Interviewer: How does an antibody grip a mostly helical surface where greasy side chains lie among serines and charged groups? That is the problem posed by this site on a STAS domain-containing protein.

The target sequence is: MVVDIYNIRLPNRFDFSHHKIFNQEIESLFKQSNVKEIHLDFSQVNYLDSSALGMLVLLSKKNEKLFGAKLSIKGAHGSAFEILEIAQMGRLYAFI

The starting antibody Fv is: VH: QVQLVQSGAEVKKPGASVKVSCKASGYTFTDSLIHWVRQAPGQRLEWMGWIILGDGDTRYSQKFQDRVTITRDTSTTTAYMELSSLRSEDTAVYYCALGFPFKDINPSMIWGQGTMVTVSS VL: DIVMTQSPDSLAVSLGERATINCKSSQSLLNEEYELNLLAWYQQKPGQPPNLLIYWASYLASGVPDRFSGSGSGTDFTLTISSLQAEDVAVYYCHQSYSSPPTFGGGTKVEIK

Structure prediction before any mutation:
């Protein structure tokens, strides 16, 4: 299956409780072919924890091996955006 | 904008105690932690311990564990480091730094400005 | 504890020339789960806190000029300044966060020749 942009919508609380759902989404992503861009939709995210940061790093590492797609964080705001900046996620993901 | 603001310089006599504060201003999420690191003049940086701001769990360097106490006040988002039984070799700049507990894969990006503690008779 | 050994202790380099600093850890810093080396480089100028330059051995921190680069894996790491500028005069530290306690190298003082 060929997908130009793969979008992952994240919940209001992006934390460890979302771990299984996020991993299932990543497994679905791995079944795609020739993905060019991966967008993480943070528009609904008001809270995240350090396990969420680890999940973002893991996705970035797996993308390097599989697609080398452009990675974007879309719609991050408020304290979630500040945490993502402190954690240097801008080096791995473009903020849009 | 998240900043770590430390208390001012201290001059102490041998045998006294010092308590340095580190206030997190701006947003700091609850499972973050504050490291305490010191640097004597001309010496390398030396880790003293950390505290998780949310639950107050601490870890201490074996070197300092008998003399250091790290605490926090959740209402003011402030961490404290108290070093007792001061000696002249405790003269150093004491730093706090923001960290994350998950697997230590995230680097520490934000440091306080440092607090000079001078121990002299 | 993981021992971090830097070389040289000091380095004098002409403006515009390449500066190379080495750091060796007493054990591997590779986190196998993330495939990241948990090694950072900090720059420290007199009277200032450390400033992060490089994380995960080779990732350039936000706002750091691209003349700085990091390389290496496992136990051997290198910080390179491709063209030394006057503002790069500082002490540089490597730092591991692989295991507790986190530890720093002894530092390398970089000066203009």
């Amino acid at each position: 299956m060929v997908v130009d942009i793969y979008n992952i919508r994240l919940p209001n609380r992006f934390d460890f409780s979302h771990h299984k759902i996020f991993n299932q989404e990543i497994e679905s992503l791995f079944k795609q072919s020739n993905v060019k861009e991966i967008h993480l939709d943070f528009s609904q995210v008001n809270y995240l924890d350090s396990s969420a940061l680890g999940m973002l790093v893991l996705l970035s590492k797996k993308n390097e091996k599989l697609f080398g797609a452009k990675l974007s964080i879309k719609g991050a705001h408020g304290s979630a955006f500040e945490i993502l900046e402190i954690a240097q996620m801008g080096r791995l993901y473009a903020f849009i | 904008q998240v900043q770590l603001v430390q208390s001012g310089a201290e001059v102490k006599k041998p045998g006294a105690s010092v308590k340095v504060s580190c206030k997190a201003s701006g947003y700091t999420f609850t499972d973050s932690l504050i490291h305490w690191v010191r640097q004597a003049p001309g010496q390398r940086l030396e880790w003293m311990g950390w505290i998780i701001l949310g639950d107050g769990d601490t870890r201490y360097s074996q070197k300092f564990q008998d003399r250091v106490t790290i605490t926090r006040d959740t209402s003011t988002t402030t961490a404290y480091m108290e070093l007792s039984s001061l000696r002249s070799e405790d003269t150093a700049v004491y730093y706090c730094a923001l960290g994350f507990p998950f697997k230590d894969i995230n680097p520490s990006m934000i440091w306080g400005q440092g607090t000079m503690v001078t121990v002299s008779s | 504890d993981i021992v971090m050994t830097q070389s040289p202790d000091s380095l004098a380099v002409s403006l515009g020339e390449r500066a190379t600093i080495n750091c060796k850890s007493s054990q591997s810093l590779l986190n196998e789960e993330y495939e990241l080396n948990l090694l950072a480089w900090y720059q420290q100028k007199p009277g200032q806190p450390p400033n992060l330059l490089i994380y995960w051995a080779s990732y350039l921190a936000s706002g750091v000029p691209d003349r700085f680069s990091g390389s290496g894996s496992g136990t051997d790491f290198t910080l390179t300044i491709s063209s030394l500028q006057a503002e790069d005069v500082a002490v540089y530290y490597c730092h591991q966060s692989y295991s507790s306690p986190p530890t720093f190298g002894g530092g390398t003082k970089v000066e203009i020749k």

Designer: It has to cover nonpolar surface without leaving polar groups stranded. All structures here are predicted, and the outcomes are computed from them rather than measured. Antibody residues carry HC or LC for heavy or light chain, and all others are the target's. Numbering is sequential along each chain.

Interviewer: Is LC E35Y + LC L60W harmful or helpful to the complex?

Designer: Harmful, by prediction. In CDR-L1, LC Glu35 makes a salt bridge with Lys65 and a backbone hydrogen bond to Lys61, while tyrosine finds no lasting partner. LC Trp60 in CDR-L2 rests against Arg91, which leucine only grazes. Losing the charge pair may outweigh that gain, and the starting design remains the baseline.

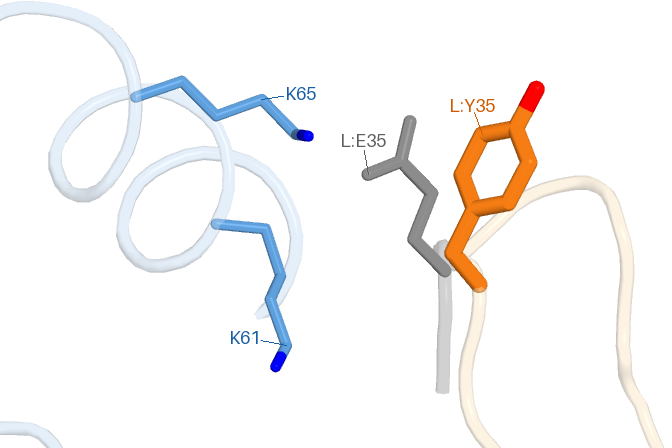
LC E35Y is shown near Lys61 and Lys65, with the old side chain gray, the new one orange and target residues blue. Only one of the repeated predictions is pictured each time, with dashes for its possible hydrogen bonds; the text counts only contacts that most of the models share.

Interviewer: What's the verdict on HC M109I + LC L30Y?

Designer: Favourable: predicted binding improves, and this becomes the baseline. In CDR-H3, HC Ile109 keeps methionine's contact with Gln88 and adds Ile86. LC position 30 in CDR-L1 has no stable contact either way. Elsewhere, HC Phe102 gains a backbone hydrogen bond to Ser50, while HC Tyr27 leaves Ile83 and LC Tyr59 leaves Leu92. The branched isoleucine may fit better, but neither substitution can be credited alone.

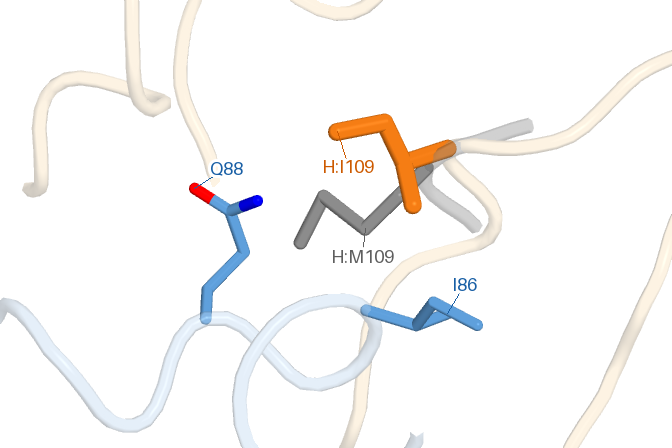
HC M109I is shown with target Ile86 and Gln88.

Interviewer: Does HC I105K hurt binding?

Designer: Yes, predicted binding suffers badly, so it is dropped. HC Ile105 in CDR-H3 lies against Val57, whereas lysine settles on nothing. HC Phe102 also loses its Ser50 hydrogen bond and its Ser51 contact. A charged, flexible side chain is probably a poor partner for valine.

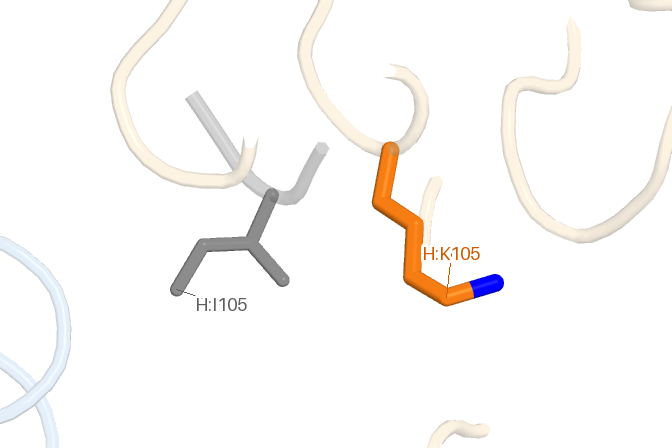
HC I105K is shown with the old binder laid onto the new pose and no target residue close enough to draw.

Interviewer: Is HC D31F + HC P107I harmful or helpful?

Designer: Very harmful in the model, so the baseline stands. HC Asp31 in CDR-H1 sits near the like-charged Asp49, but it hydrogen-bonds to both the side chain and backbone of Ser50. Phenylalanine loses those bonds and merely brushes Tyr47. In CDR-H3, HC Ile107 gives up proline's faint touch on Gln88, and HC Phe102 loses its Ser50 bond. Disrupted bonding around that serine is a plausible cause.

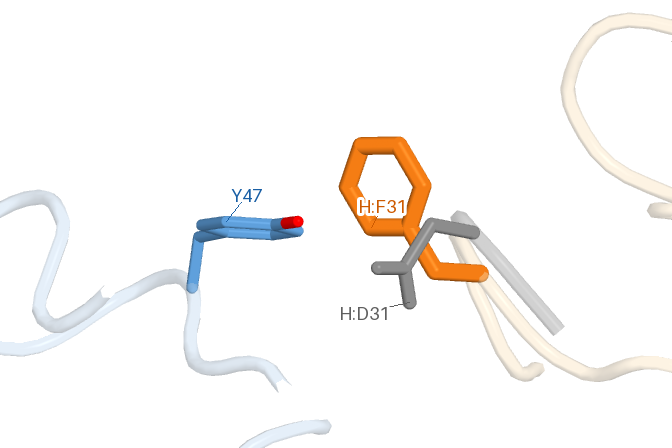
HC D31F is shown with target Tyr47, the old binder laid onto the new pose.

Interviewer: What's the verdict on HC P101K + LC Y55F?

Designer: Favourable, with better computed binding, and both carry forward. In CDR-H3, HC Lys101 only skims Ser50, where proline packs. In the framework, LC Phe55 stays against Gln88 and Arg91 but lacks tyrosine's hydrogen bond to the Gln88 backbone. LC Tyr59 regains Leu92, yet the contacts don't readily explain the improvement.

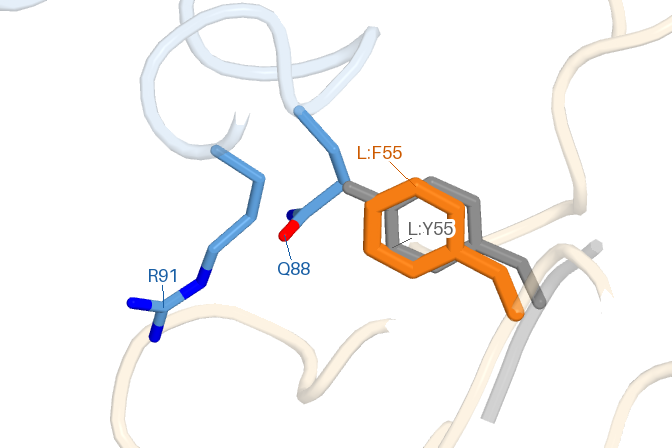
LC Y55F is shown with target Gln88 and Arg91.

Interviewer: Does LC Y59L hurt binding?

Designer: No, predicted binding is essentially unchanged. This CDR-L2 position trades tyrosine's contact with Leu92 for leucine's with Arg91, apparently an even exchange. The baseline keeps tyrosine.

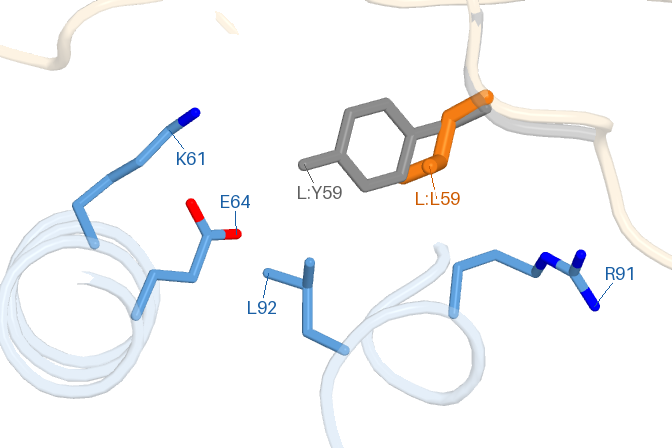
LC Y59L is shown with target Lys61, Glu64, Arg91 and Leu92.

Interviewer: Does LC L60F + LC A61P harm or help the complex?

Designer: It is predicted to do great harm, and neither is kept. LC Leu60 and LC Ala61 in CDR-L2 both make backbone hydrogen bonds to Arg91. Their replacements only graze Arg91 and Gln88 respectively, and LC Ser62 loses its backbone bond to Gln88. Proline restricts the backbone and has no amide hydrogen, so it may distort this stretch, though the phenylalanine could contribute.

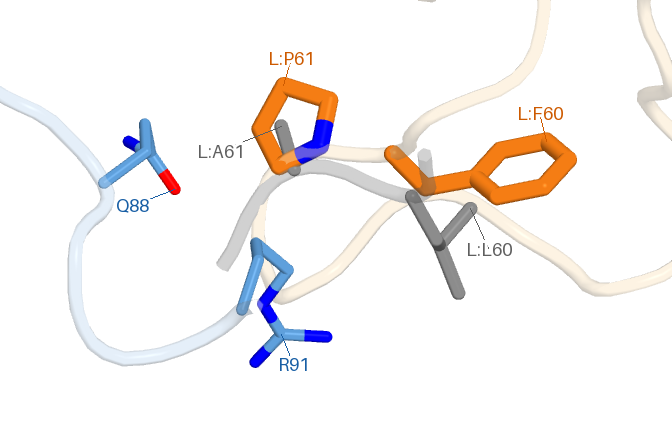
LC L60F + LC A61P is shown with target Gln88 and Arg91.

Interviewer: What's the verdict on HC K103F?

Designer: Favourable: modelled binding improves, giving a new baseline. HC Lys103 in CDR-H3 has no settled contact, while phenylalanine nestles against Ser50, Leu53, Gly54, Val57, Ala87 and Met89. This substitution comes alone, so it earns the credit. The ring probably buries a largely nonpolar patch, where glycine's lack of a side chain leaves room.

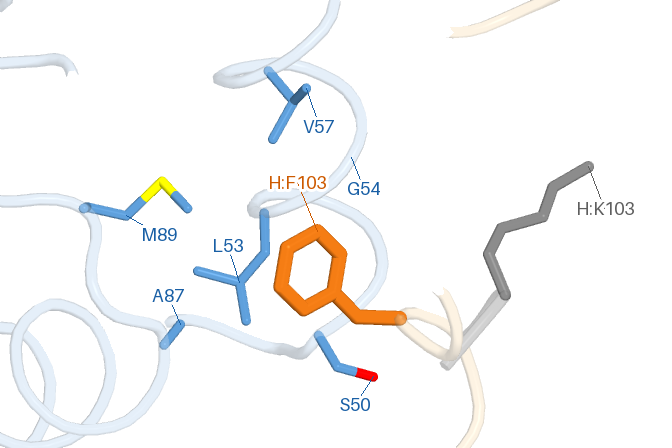
HC K103F is shown with target Ser50, Leu53, Gly54, Val57, Ala87 and Met89.

Interviewer: Does LC Y34L + LC F55Y hurt binding?

Designer: Yes, severely by prediction, so the baseline holds. LC Tyr34 in CDR-L1 spans Gly54, Val57 and Leu58, but leucine reaches only Leu58. LC Tyr55 restores the bond to the Gln88 backbone, and HC Phe29 picks up Leu48 and Asp49, without rescuing the candidate. Lost ring coverage may matter, although the two substitutions aren't separated.

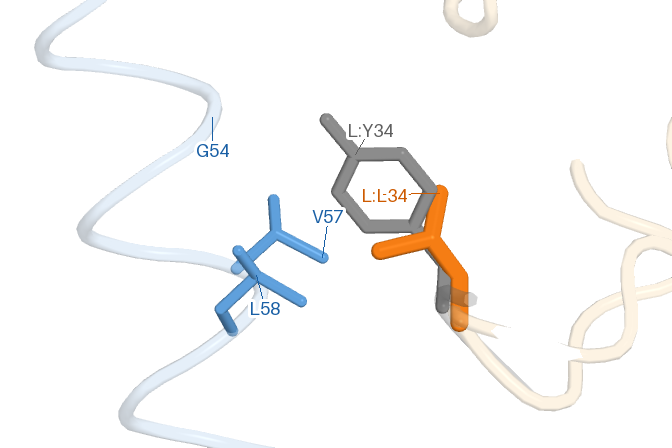
LC Y34L is shown with target Gly54, Val57 and Leu58.

Interviewer: Is HC F103L + LC Y34L harmful or helpful?

Designer: Very harmful to the modelled complex, and both are discarded. HC Leu103 holds Leu53, Gly54 and Val57 but loses Ser50, Ala87 and Met89, while LC Leu34 again meets only Leu58. Among other shifts, HC Tyr27 comes away from Ser79 and Ile83. Leucine is hydrophobic too, which suggests that size and shape matter here.

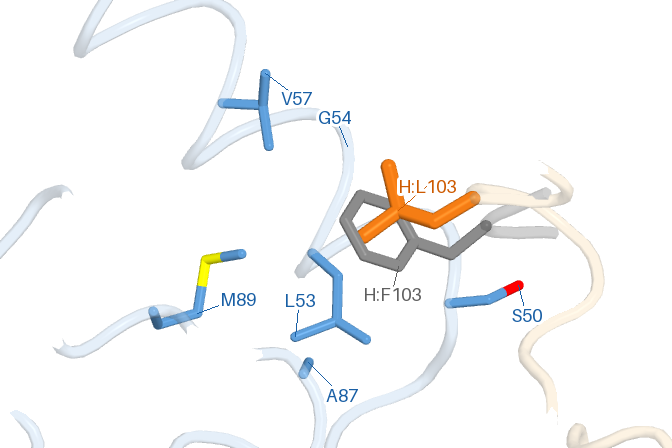
HC F103L is shown with target Ser50, Leu53, Gly54, Val57, Ala87 and Met89.

Interviewer: What's the verdict on HC D31N + HC I110R?

Designer: Unfavourable, with weaker predicted binding, so neither stays. HC Asn31 removes the like-charge pairing with Asp49 but loses the hydrogen bonds to Ser50. In CDR-H3, HC Arg110 scarcely reaches Ile86, against which isoleucine packs. Either loss could outweigh the relief from repulsion.

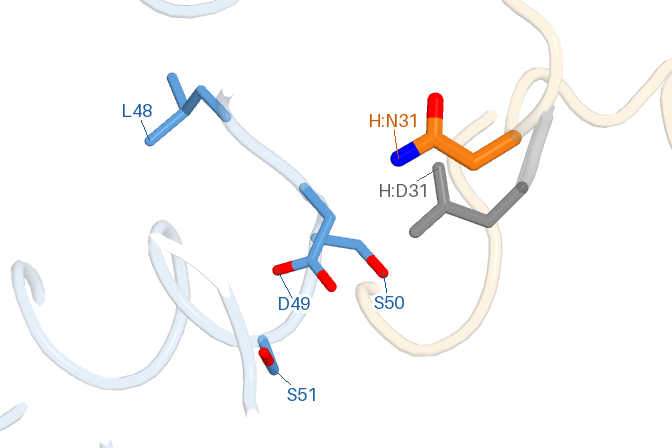
HC D31N is shown with target Leu48, Asp49, Ser50 and Ser51.

Interviewer: Does HC F29Y hurt binding?

Designer: No, computed binding is about the same, and phenylalanine stays. In CDR-H1, tyrosine keeps the Ile83 contact, adds Tyr47, Leu48 and Asp49, and hydrogen-bonds to the Leu48 backbone. HC Phe100 gains Ile83 while HC Tyr27 loses Ser79. The cost of stripping water from the hydroxyl may cancel the gains.

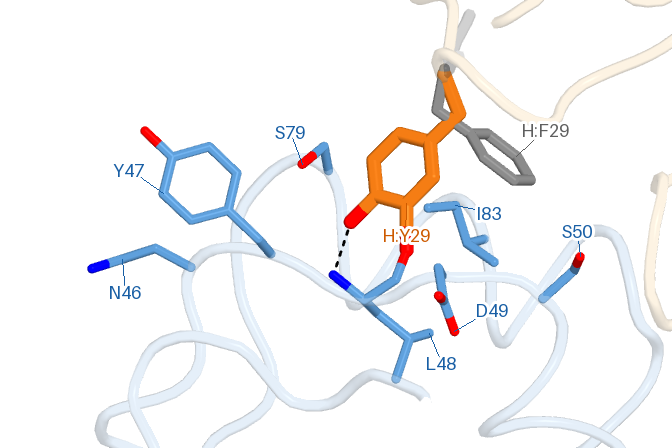
HC F29Y is shown with target Asn46, Tyr47, Leu48, Asp49, Ser50, Ser79 and Ile83.

Interviewer: Is LC Y34W harmful or helpful?

Designer: Harmful, the prediction says, so tyrosine remains. Tryptophan covers Gly54, Val57 and Leu58 just as tyrosine does, and HC Phe29 gains Asp49, so the contacts don't explain the decline. Perhaps this position needs tyrosine's particular shape or its hydroxyl.

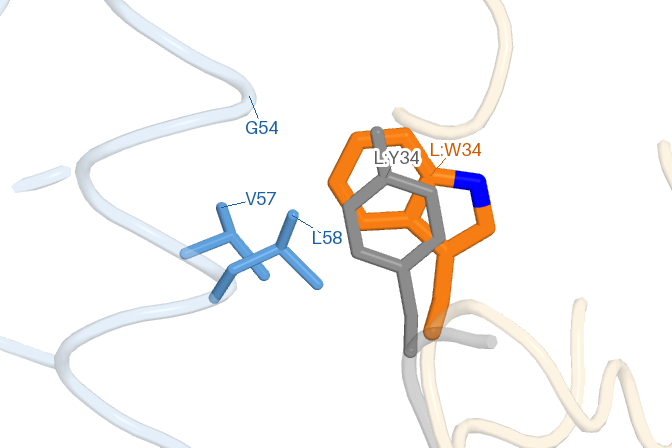
LC Y34W is shown with target Gly54, Val57 and Leu58.

Interviewer: What's the verdict on HC L98T + HC F103L?

Designer: Unfavourable: binding is expected to weaken, and the baseline is unchanged. In CDR-H3, HC Thr98 loses leucine's contact with Ile86, and HC Leu103 retains only Leu53 from the ring's patch. HC Tyr27 also leaves Ser79 and Ile83. Both substitutions shrink nonpolar side chains, which probably loosens the packing.

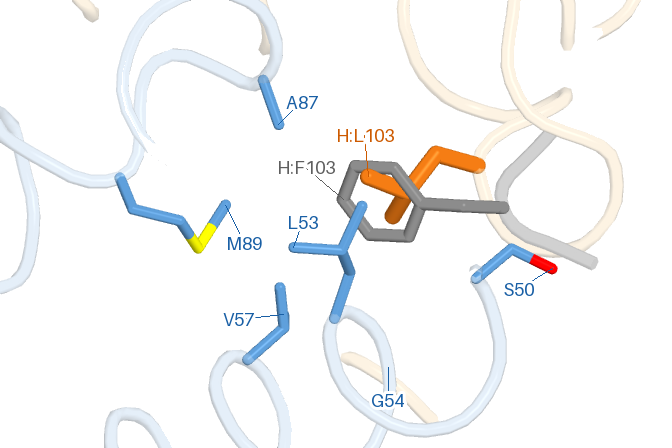
HC F103L is shown with target Ser50, Leu53, Gly54, Val57, Ala87 and Met89.

Interviewer: Does HC N106L hurt binding?

Designer: No, it is predicted to help, and it is kept. HC Asn106 in CDR-H3 hydrogen-bonds to the Ala87 backbone. Leucine packs against that alanine instead, while HC Phe103 lets go of it. Nonpolar burial may be worth more here than a bond that water could also supply.

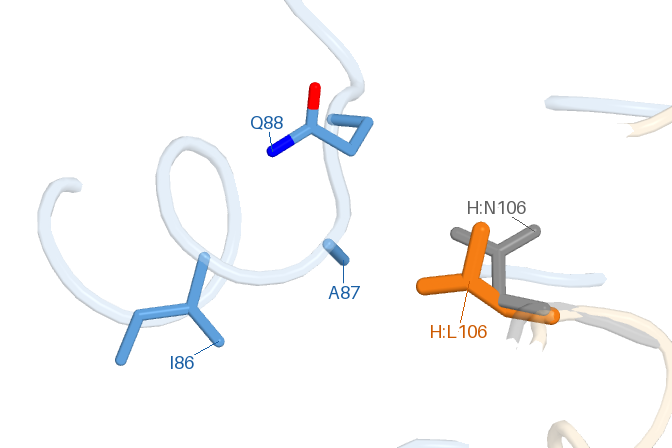
HC N106L is shown with target Ile86, Ala87 and Gln88.

Interviewer: Which candidate is best overall?

Designer: The one carrying HC P101K + HC K103F + HC N106L + HC M109I + LC L30Y + LC Y55F. Its predicted binding is far better than the starting design's, and its interface is modelled with confidence.

Its sequence is: VH: QVQLVQSGAEVKKPGASVKVSCKASGYTFTDSLIHWVRQAPGQRLEWMGWIILGDGDTRYSQKFQDRVTITRDTSTTTAYMELSSLRSEDTAVYYCALGFKFFDILPSIIWGQGTMVTVSS VL: DIVMTQSPDSLAVSLGERATINCKSSQSLYNEEYELNLLAWYQQKPGQPPNLLIFWASYLASGVPDRFSGSGSGTDFTLTISSLQAEDVAVYYCHQSYSSPPTFGGGTKVEIK

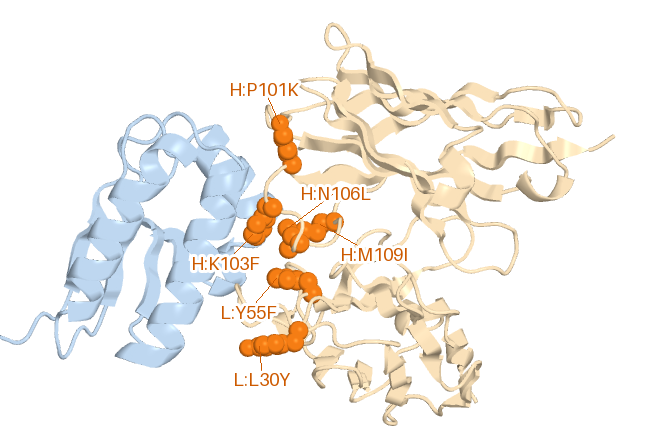
The whole final complex is shown with the target pale blue, the binder pale orange and side chains that differ from the start as orange spheres.

Interviewer: So what does this target want from a binder?

Designer: The predictions favour a hydrophobic CDR-H3, with HC Phe103 on the patch around Leu53, Gly54 and Val57, and HC Leu106 on Ala87. HC Phe100, HC Ile109 and HC Ile110 extend that cover across Ile86 to Gln88. LC Tyr34 suits the surface around Leu58, while HC position 29 tolerates tyrosine and LC position 59 tolerates leucine.

Around that core, the favoured designs keep their polar anchors: HC Asp31 on Ser50, LC Glu35 on Lys65, and the CDR-L2 backbone on Gln88 and Arg91. The evidence for these comes from paired substitutions, so it is less certain.

The predictions argue against lysine at HC position 105 and tryptophan at LC position 34. More tentatively, they argue against replacing the central rings with leucine or putting proline at LC position 61. Extra contacts or hydrogen bonds do not by themselves ensure better predicted binding.